A nanobody against a Streptomyces SH3b domain-containing protein

The starting nanobody meets its target, an SH3b domain-containing protein from Streptomyces, mainly through CDR3. Binding effects and structures here come from computation rather than experiment.

Target sequence: MKTRTGAATALTAAVLAVGTLAASPASAYSVHNVRDYNTTIEGGNGIRFRAAPGYNTTTKGLVATGDKIRVTATNPGGFGNCLWYKATLRAKSHNGLSKGTTGWVSWPYVRKEVPKGTQGC

Starting nanobody: QVQLVESGGGSVQAGGSLRLSCVASGDTKSIYWMGWFRQAPGKEREGVAALNTDSGSTYYADSVKGRFTVSLDNAKNTVYLQMNSLKPEDTALYYCAATRFNFRNPLPPIFYAYWGQGTQVTVSA

The two are predicted to dock like this:
């Protein structure tokens, strides 16, 4: 939250320097951009679409087989494995998550029917 | 869809040779890596060798370097695994696999989406 106190009346900004306001990054992780490609979710229903890579990270919502995504980045899992993918929903998910939502999904849930040579790790 | 069929497995004495074949059909032009994998009883499936279908670059597990050779016949959509100087430790069910993705290390099985049914190789002491 940004402090706005010029007028001192219209907005509550007085606690600006002391309050804890911004969401902080939960943990550091690498984002390796890739050439964008379209694909779909695969491998089940109720798959967690997450705010960050990792199985213990915040879930933004659920996705299911057939949900359309655009992949834009990867995060190496451990030891250089690219086990997490940053994606944007190209349509509302079967579970109601809005078109345009960006999140992270684990590699097994990304359909591998992609153009030859699509960048992995 | 890509379909893979292995053949050429069998029994051989230690020190012998076998050549495995894997015929790919379907959308074969989409394949970036073809790989050979094996699974011995009680062990995890492991990568043995892989070949890049564009560059011809090859990768081998340390345990088979110098003994096994992977090659590709594009006209037949067939990848081969020539296995020489076979050891009892090479006994396993051998699988052919394919992926459309470009991976720096093509040996981890988790990277492969298309799998054959396997062909048994048995090496007796």
């Amino acid at each position: 939250m940004k402090t706005r106190t010029g007028a001192a009346t219209a907005l509550t900004a007085a606690v600006l320097a002391v309050g804890t306001l911004a969401a902080s990054p939960a943990s550091a992780y690498s984002v390796h951009n890739v050439r964008d490609y379209n694909t779909t979710i695969e491998g089940g229903n109720g798959i967690r679409f997450r705010a960050a890579p990792g199985y213990n990270t915040t879930t933004k919502g659920l996705v299911a087989t057939g949900d359309k995504i655009r992949v834009t980045a990867t995060n190496p899992g451990g030891f250089g494995n690219c086990l997490w993918y940053k994606a944007t929903l190209r349509a509302k998910s079967h579970n109601g998550l809005s078109k345009g939502t960006t999140g992270w999904v684990s590699w097994p849930y990304v359909r591998k029917e992609v153009p030859k040579g699509t960048q992995g790790c | 869809q890509v379909q893979l069929v292995e053949s050429g497995g069998g029994s051989v004495q230690a020190g012998g040779s076998l050549r495995l074949s894997c015929v790919a059909s379907g959308d074969t032009k989409s394949i970036y890596w073809m790989g050979w994998f094996r699974q011995a009883p009680g062990k995890e499936r492991e990568g043995v060798a892989a070949l890049n279908t564009d560059s011809g670059s090859t990768y081998y597990a340390d345990s088979v370097k110098g003994r096994f050779t992977v090659s590709l016949d594009n006209a037949k959509n067939t990848v081969y695994l020539q296995m020489n100087s076979l050891k009892p430790e090479d006994t396993a069910l051998y699988y052919c696999a394919a992926t459309r993705f470009n991976f720096r290390n093509p040996l981890p099985p988790i990277f492969y989406a298309y799998w054959g049914q396997g062909t048994q190789v048995t090496v007796s002491a």

Numbering is sequential along each chain, with no antibody scheme. Binder R100 through R104 lie along the target's C-terminal tail, with R100 forming a salt bridge to target E113 and F101 and F103 resting on target W107. Binder Y32, T53 and D54 gather around target K116. Each step is compared with the reference, the best design so far.

1. I110E is predicted to diminish binding. Binder I110 makes a backbone hydrogen bond to target W107, which glutamate could in principle keep. The variant has no reliable pose, so the cause is unclear.

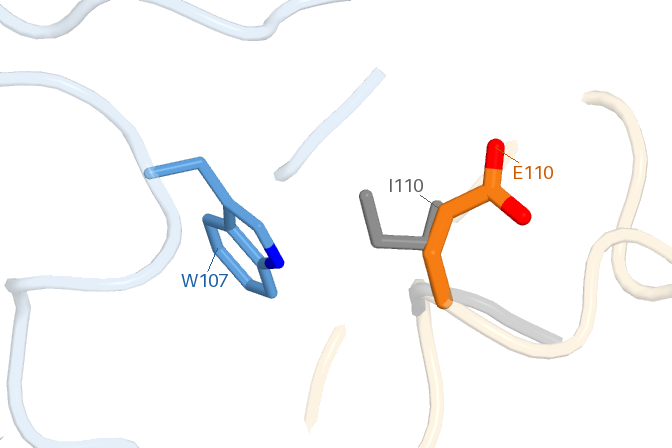
I110E near target W107, overlaid on the reference pose, with the old side chain gray, the new one orange and target residues blue. Dashes in these pictures mark polar contacts in a single prediction; the text follows the consensus of the predictions, so the two can differ.

2. With Y32R/D54E, computed binding goes down sharply. In the reference, binder Y32 lies against target K116 and G117, and D54 pairs with K116. The variant's placement is uncertain; arginine may repel that lysine, or the longer acid may fit poorly.

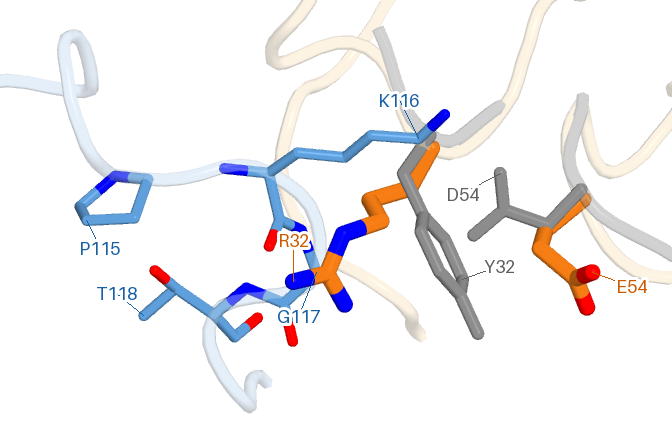
Y32R/D54E overlaid on the reference pose, beside target P115 through T118.

3. Y114F is predicted to diminish binding. Binder Y114 leans on target E113 and hydrogen bonds to it. Losing the hydroxyl plausibly costs that bond, though no dependable pose confirms this.

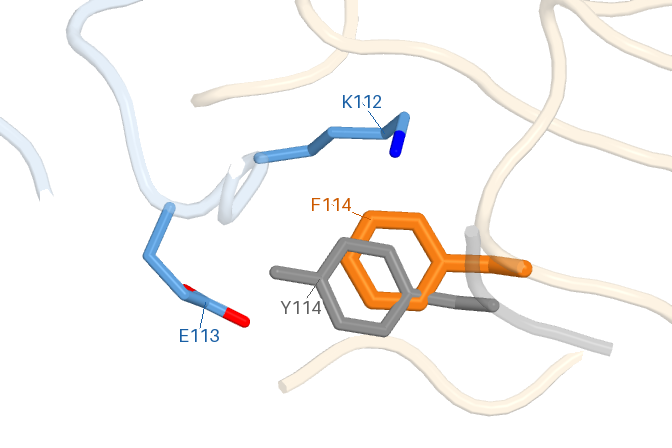
Y114F beside target K112 and E113.

4. Computed binding goes up with I110E/A113G, which becomes the reference. The nanobody shifts: its E110 now rests on target Y55, and position 113 leaves target K112 to form backbone hydrogen bonds with target N45 and G46. Binder Q1, K29 and F101 gain contacts with target T65, K116 and P108, respectively, while binder T53 loses its bond to K116 and R100 lets go of E113. Since I110E alone fares worse, glycine probably enables the gain, perhaps by letting the backbones approach closely.

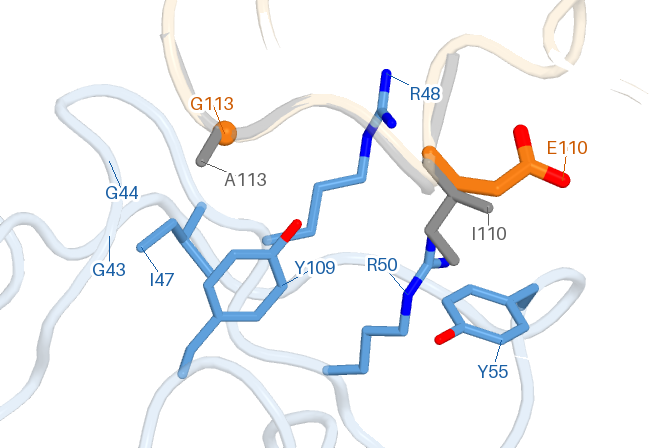
I110E/A113G, with the old binder laid onto the new pose, near target G43, G44, Y55 and Y109.

5. N102R is predicted to diminish binding greatly. Binder N102 sits on target G117, pairs its backbone with T118 and G120, and hydrogen bonds to Q119. Arginine may be too long for this close fit, but its position cannot be modelled reliably.

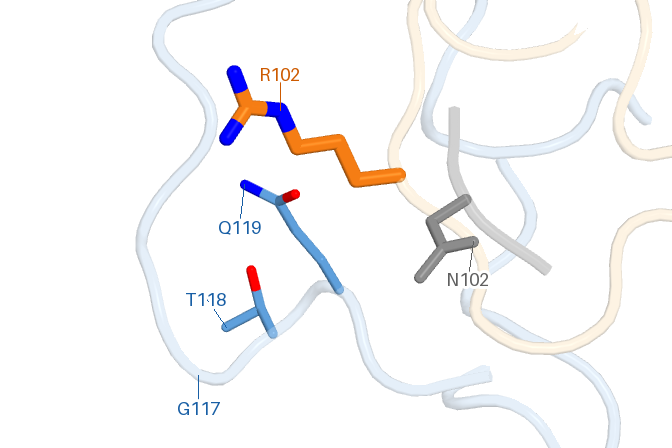
N102R beside target G117, T118 and Q119.

6. For N102H/G113Y, computed binding goes down steeply. Both binder positions pair with target backbone, 102 along the tail and 113 at N45 and G46. Either ring could disrupt that pairing; no trustworthy pose emerges to tell them apart.

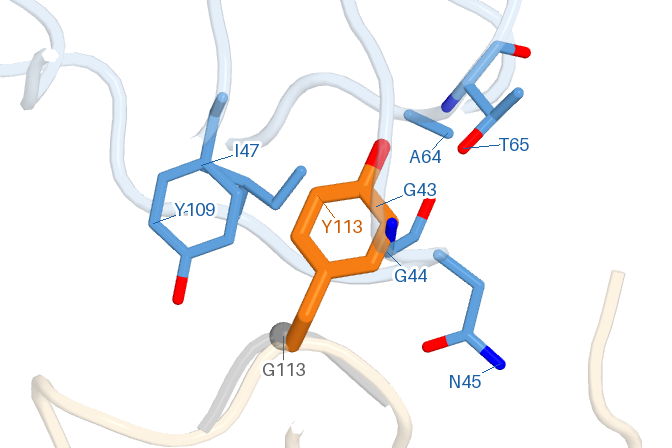
G113Y overlaid on the reference pose, near target G43, G44, N45 and Y109.

7. Y114W is predicted to boost binding and joins the reference. Since the shift, binder Y114 has rested on target G43, G44 and N45. Tryptophan keeps that contact and adds a hydrogen bond to the G43 backbone. Glycines leave their backbone exposed, which likely suits a broad ring carrying an NH donor.

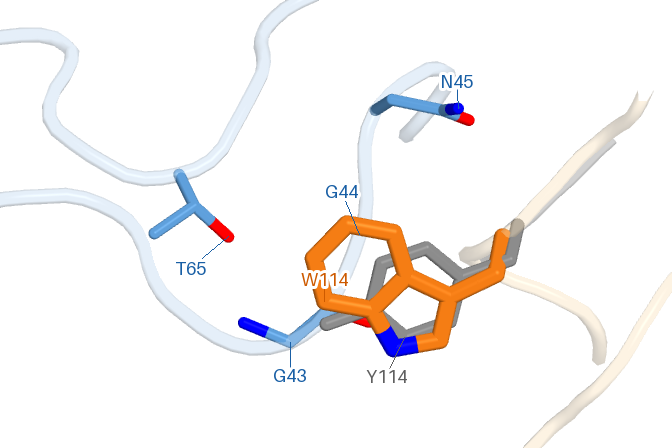
Y114W beside target G43, G44, N45 and T65.

8. S30D/G113T sends computed binding down a long way. Binder S30 only grazes target K116, whereas G113 bonds to the target backbone. Crowding by the branched threonine is the likelier cause, though the replacements are not separated and the pose is unresolved.

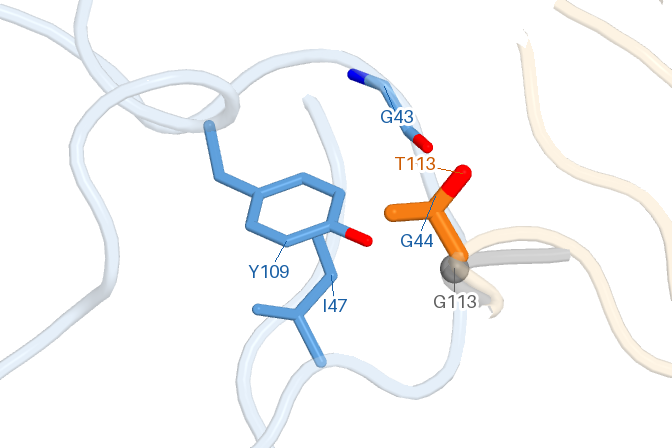
G113T overlaid on the reference pose, near target G43, G44, I47 and Y109.

9. Computed binding goes up with F101L, and the leucine is carried forward. Binder F101 contacts target P108, Y109 and V114; leucine keeps P108 and trades the others for W107 and T118. A smaller, flexible hydrophobic group seems to nestle better between the short helix and the tail.

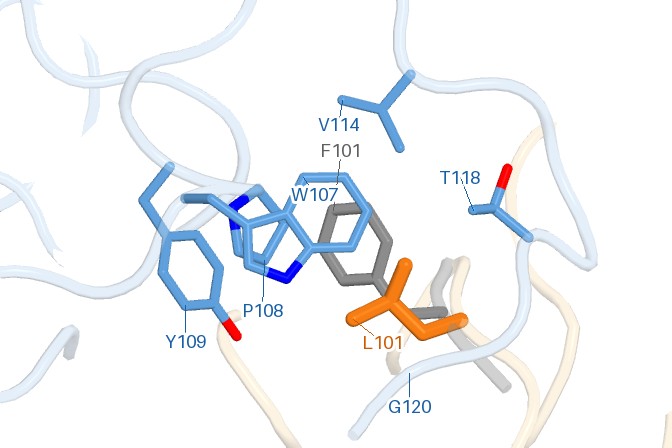
F101L among target W107, P108, Y109, V114 and T118.

10. I31T/F103I is predicted to diminish binding substantially. Binder position 31 keeps its backbone bond to target K116, and 103 still touches target G120. Binder F111 gains contact with target C121, but binder N102 loses a hydrogen bond to target Q119. Removing the neighboring ring may unsettle N102.

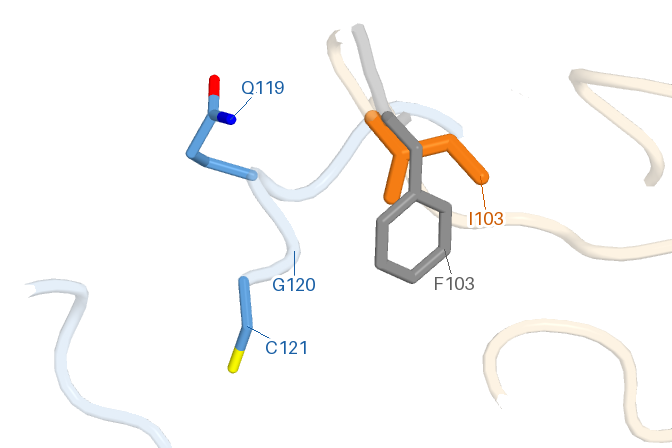
F103I beside target Q119, G120 and C121.

11. With L101Y/Y112I, computed binding goes far down. Binder L101 is tucked against target W107, P108 and T118, while binder Y112 just brushes target G46 and Y109. Tyrosine may overfill the leucine site, or Y112 may support the loop; the pose is too uncertain to decide.

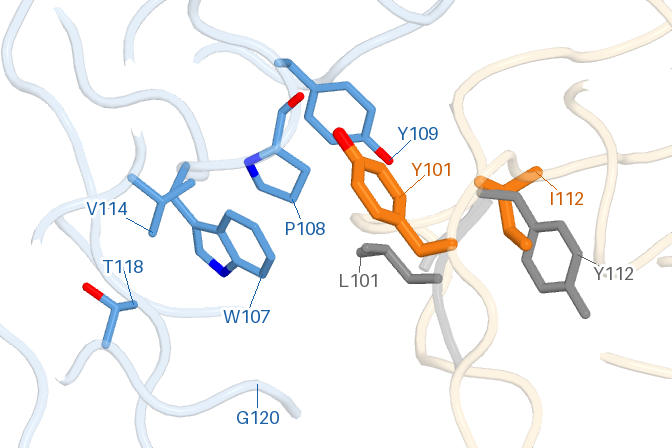
L101Y/Y112I near target W107, P108, Y109 and T118.

12. S30T/F111Y leaves computed binding essentially unchanged and is not kept. Binder position 30 still skims target K116, and the ring at 111 still lies on target Y55. The added methyl and hydroxyl apparently find little to do.

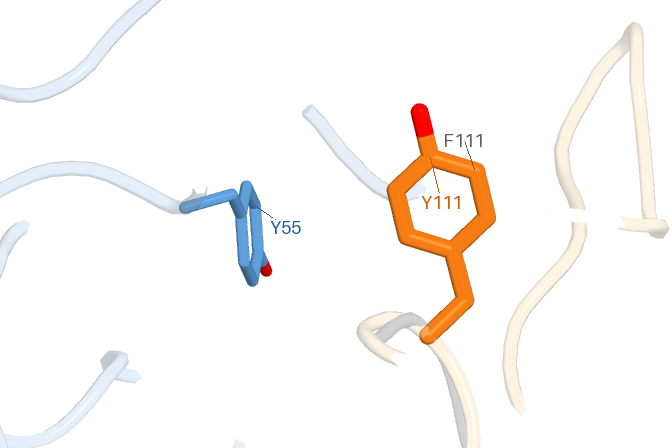
F111Y beside target Y55.

13. F103I/W114Y is predicted to diminish binding severely. Tyrosine at binder 114 gives up the hydrogen bond to target G43 and the contact with N45, reversing step 7. Binder I103 still meets target G120, yet the bond from binder N102 to target Q119 disappears again. That repeat of step 10 casts suspicion on isoleucine, although it is never tried alone.

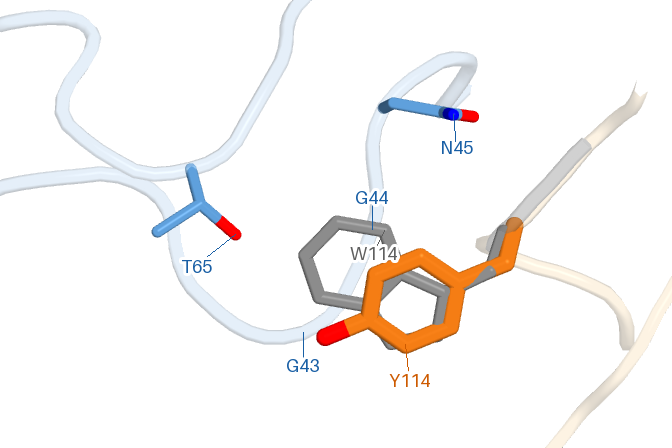
W114Y beside target G43, G44, N45 and T65.

14. Computed binding goes down markedly for R100V/G113A. Valine keeps the backbone bond to target G117 and touches K116, but loses arginine's packing and hydrogen bond with target V114. Alanine preserves the backbone pairing at binder 113 and touches target Y109. Binder F103 and E110 gain contacts with target Y55 and R48, while binder K29 and N102 lose bonds to target K116 and Q119. A weakened hold on the tail may outweigh the added packing.

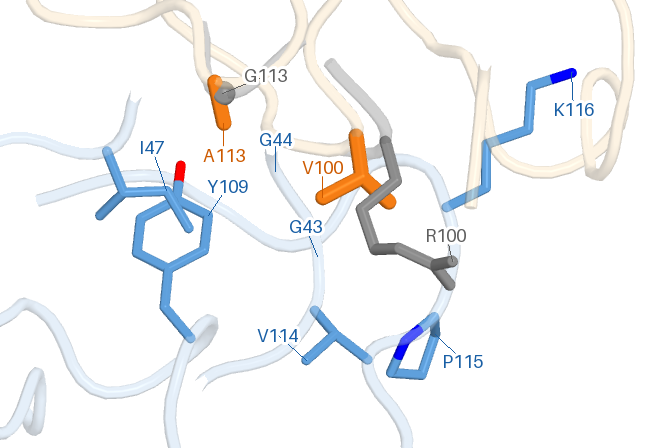
R100V/G113A near target G43, G44, Y109, V114 and K116.

15. F103Y/P109D is predicted to boost binding and becomes the reference. Binder Y103 extends the ring's contact from target G120 to C121. Where binder P109 had no lasting partner, aspartate forms a salt bridge with target R48. Either replacement may contribute, and the gain comes despite binder R45 approaching the likewise positive R48.

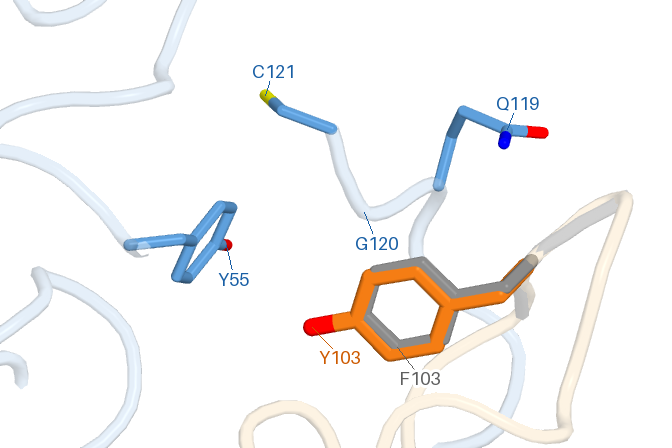
F103Y near target Y55, Q119, G120 and C121.

16. Under D109E/G113R, computed binding goes down heavily. Glutamate keeps the charge that pairs with target R48 but lengthens its reach, and arginine adds bulk where binder G113 meets target N45 and G46. No credible pose results, so crowding at 113 remains an inference.

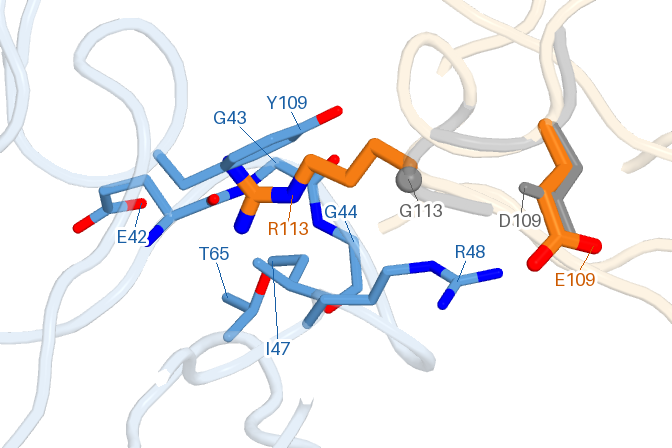
D109E/G113R overlaid on the reference pose, near target G43, G44, R48 and Y109.

The best design comes from step 15 and carries F101L/F103Y/P109D/E110 in its CDR3 along with G113 and W114; written as replacements from the start, these are F101L/F103Y/P109D/I110E/A113G/Y114W. It is predicted to bind far better than the starting nanobody, and its interface is modelled with confidence.

Final nanobody: QVQLVESGGGSVQAGGSLRLSCVASGDTKSIYWMGWFRQAPGKEREGVAALNTDSGSTYYADSVKGRFTVSLDNAKNTVYLQMNSLKPEDTALYYCAATRLNYRNPLPDEFYGWWGQGTQVTVSA

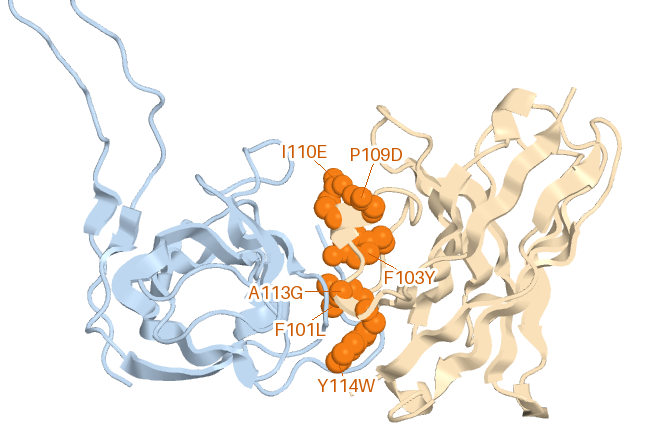
The final complex, with the target pale blue, the binder pale orange and side chains that differ from the start as orange spheres.

The predictions favor a binder that grips both the target's tail and its glycine-rich G43 to G46 loop. Along the tail, they favor binder R100 reaching the target V114 backbone, a compact hydrophobic L101 against target W107 and P108, N102 bonding to target Q119, and an aromatic ring at 103. Binder Y32 and D54 flank target K116.

At the loop, they favor glycine at binder 113 for close backbone pairing, and tryptophan at 114 to cover the target's glycines and donate a hydrogen bond. Between these sites, binder D109 complements target R48, while E110 and either phenylalanine or tyrosine at 111 rest on target Y55.

The predictions argue against larger side chains at binder 102 and 113, isoleucine at 103, and surrendering hydrogen bonds to the tail for extra packing. Much of this evidence comes from paired replacements, so it is firmest for N102, L101 and W114, each tested by a single change.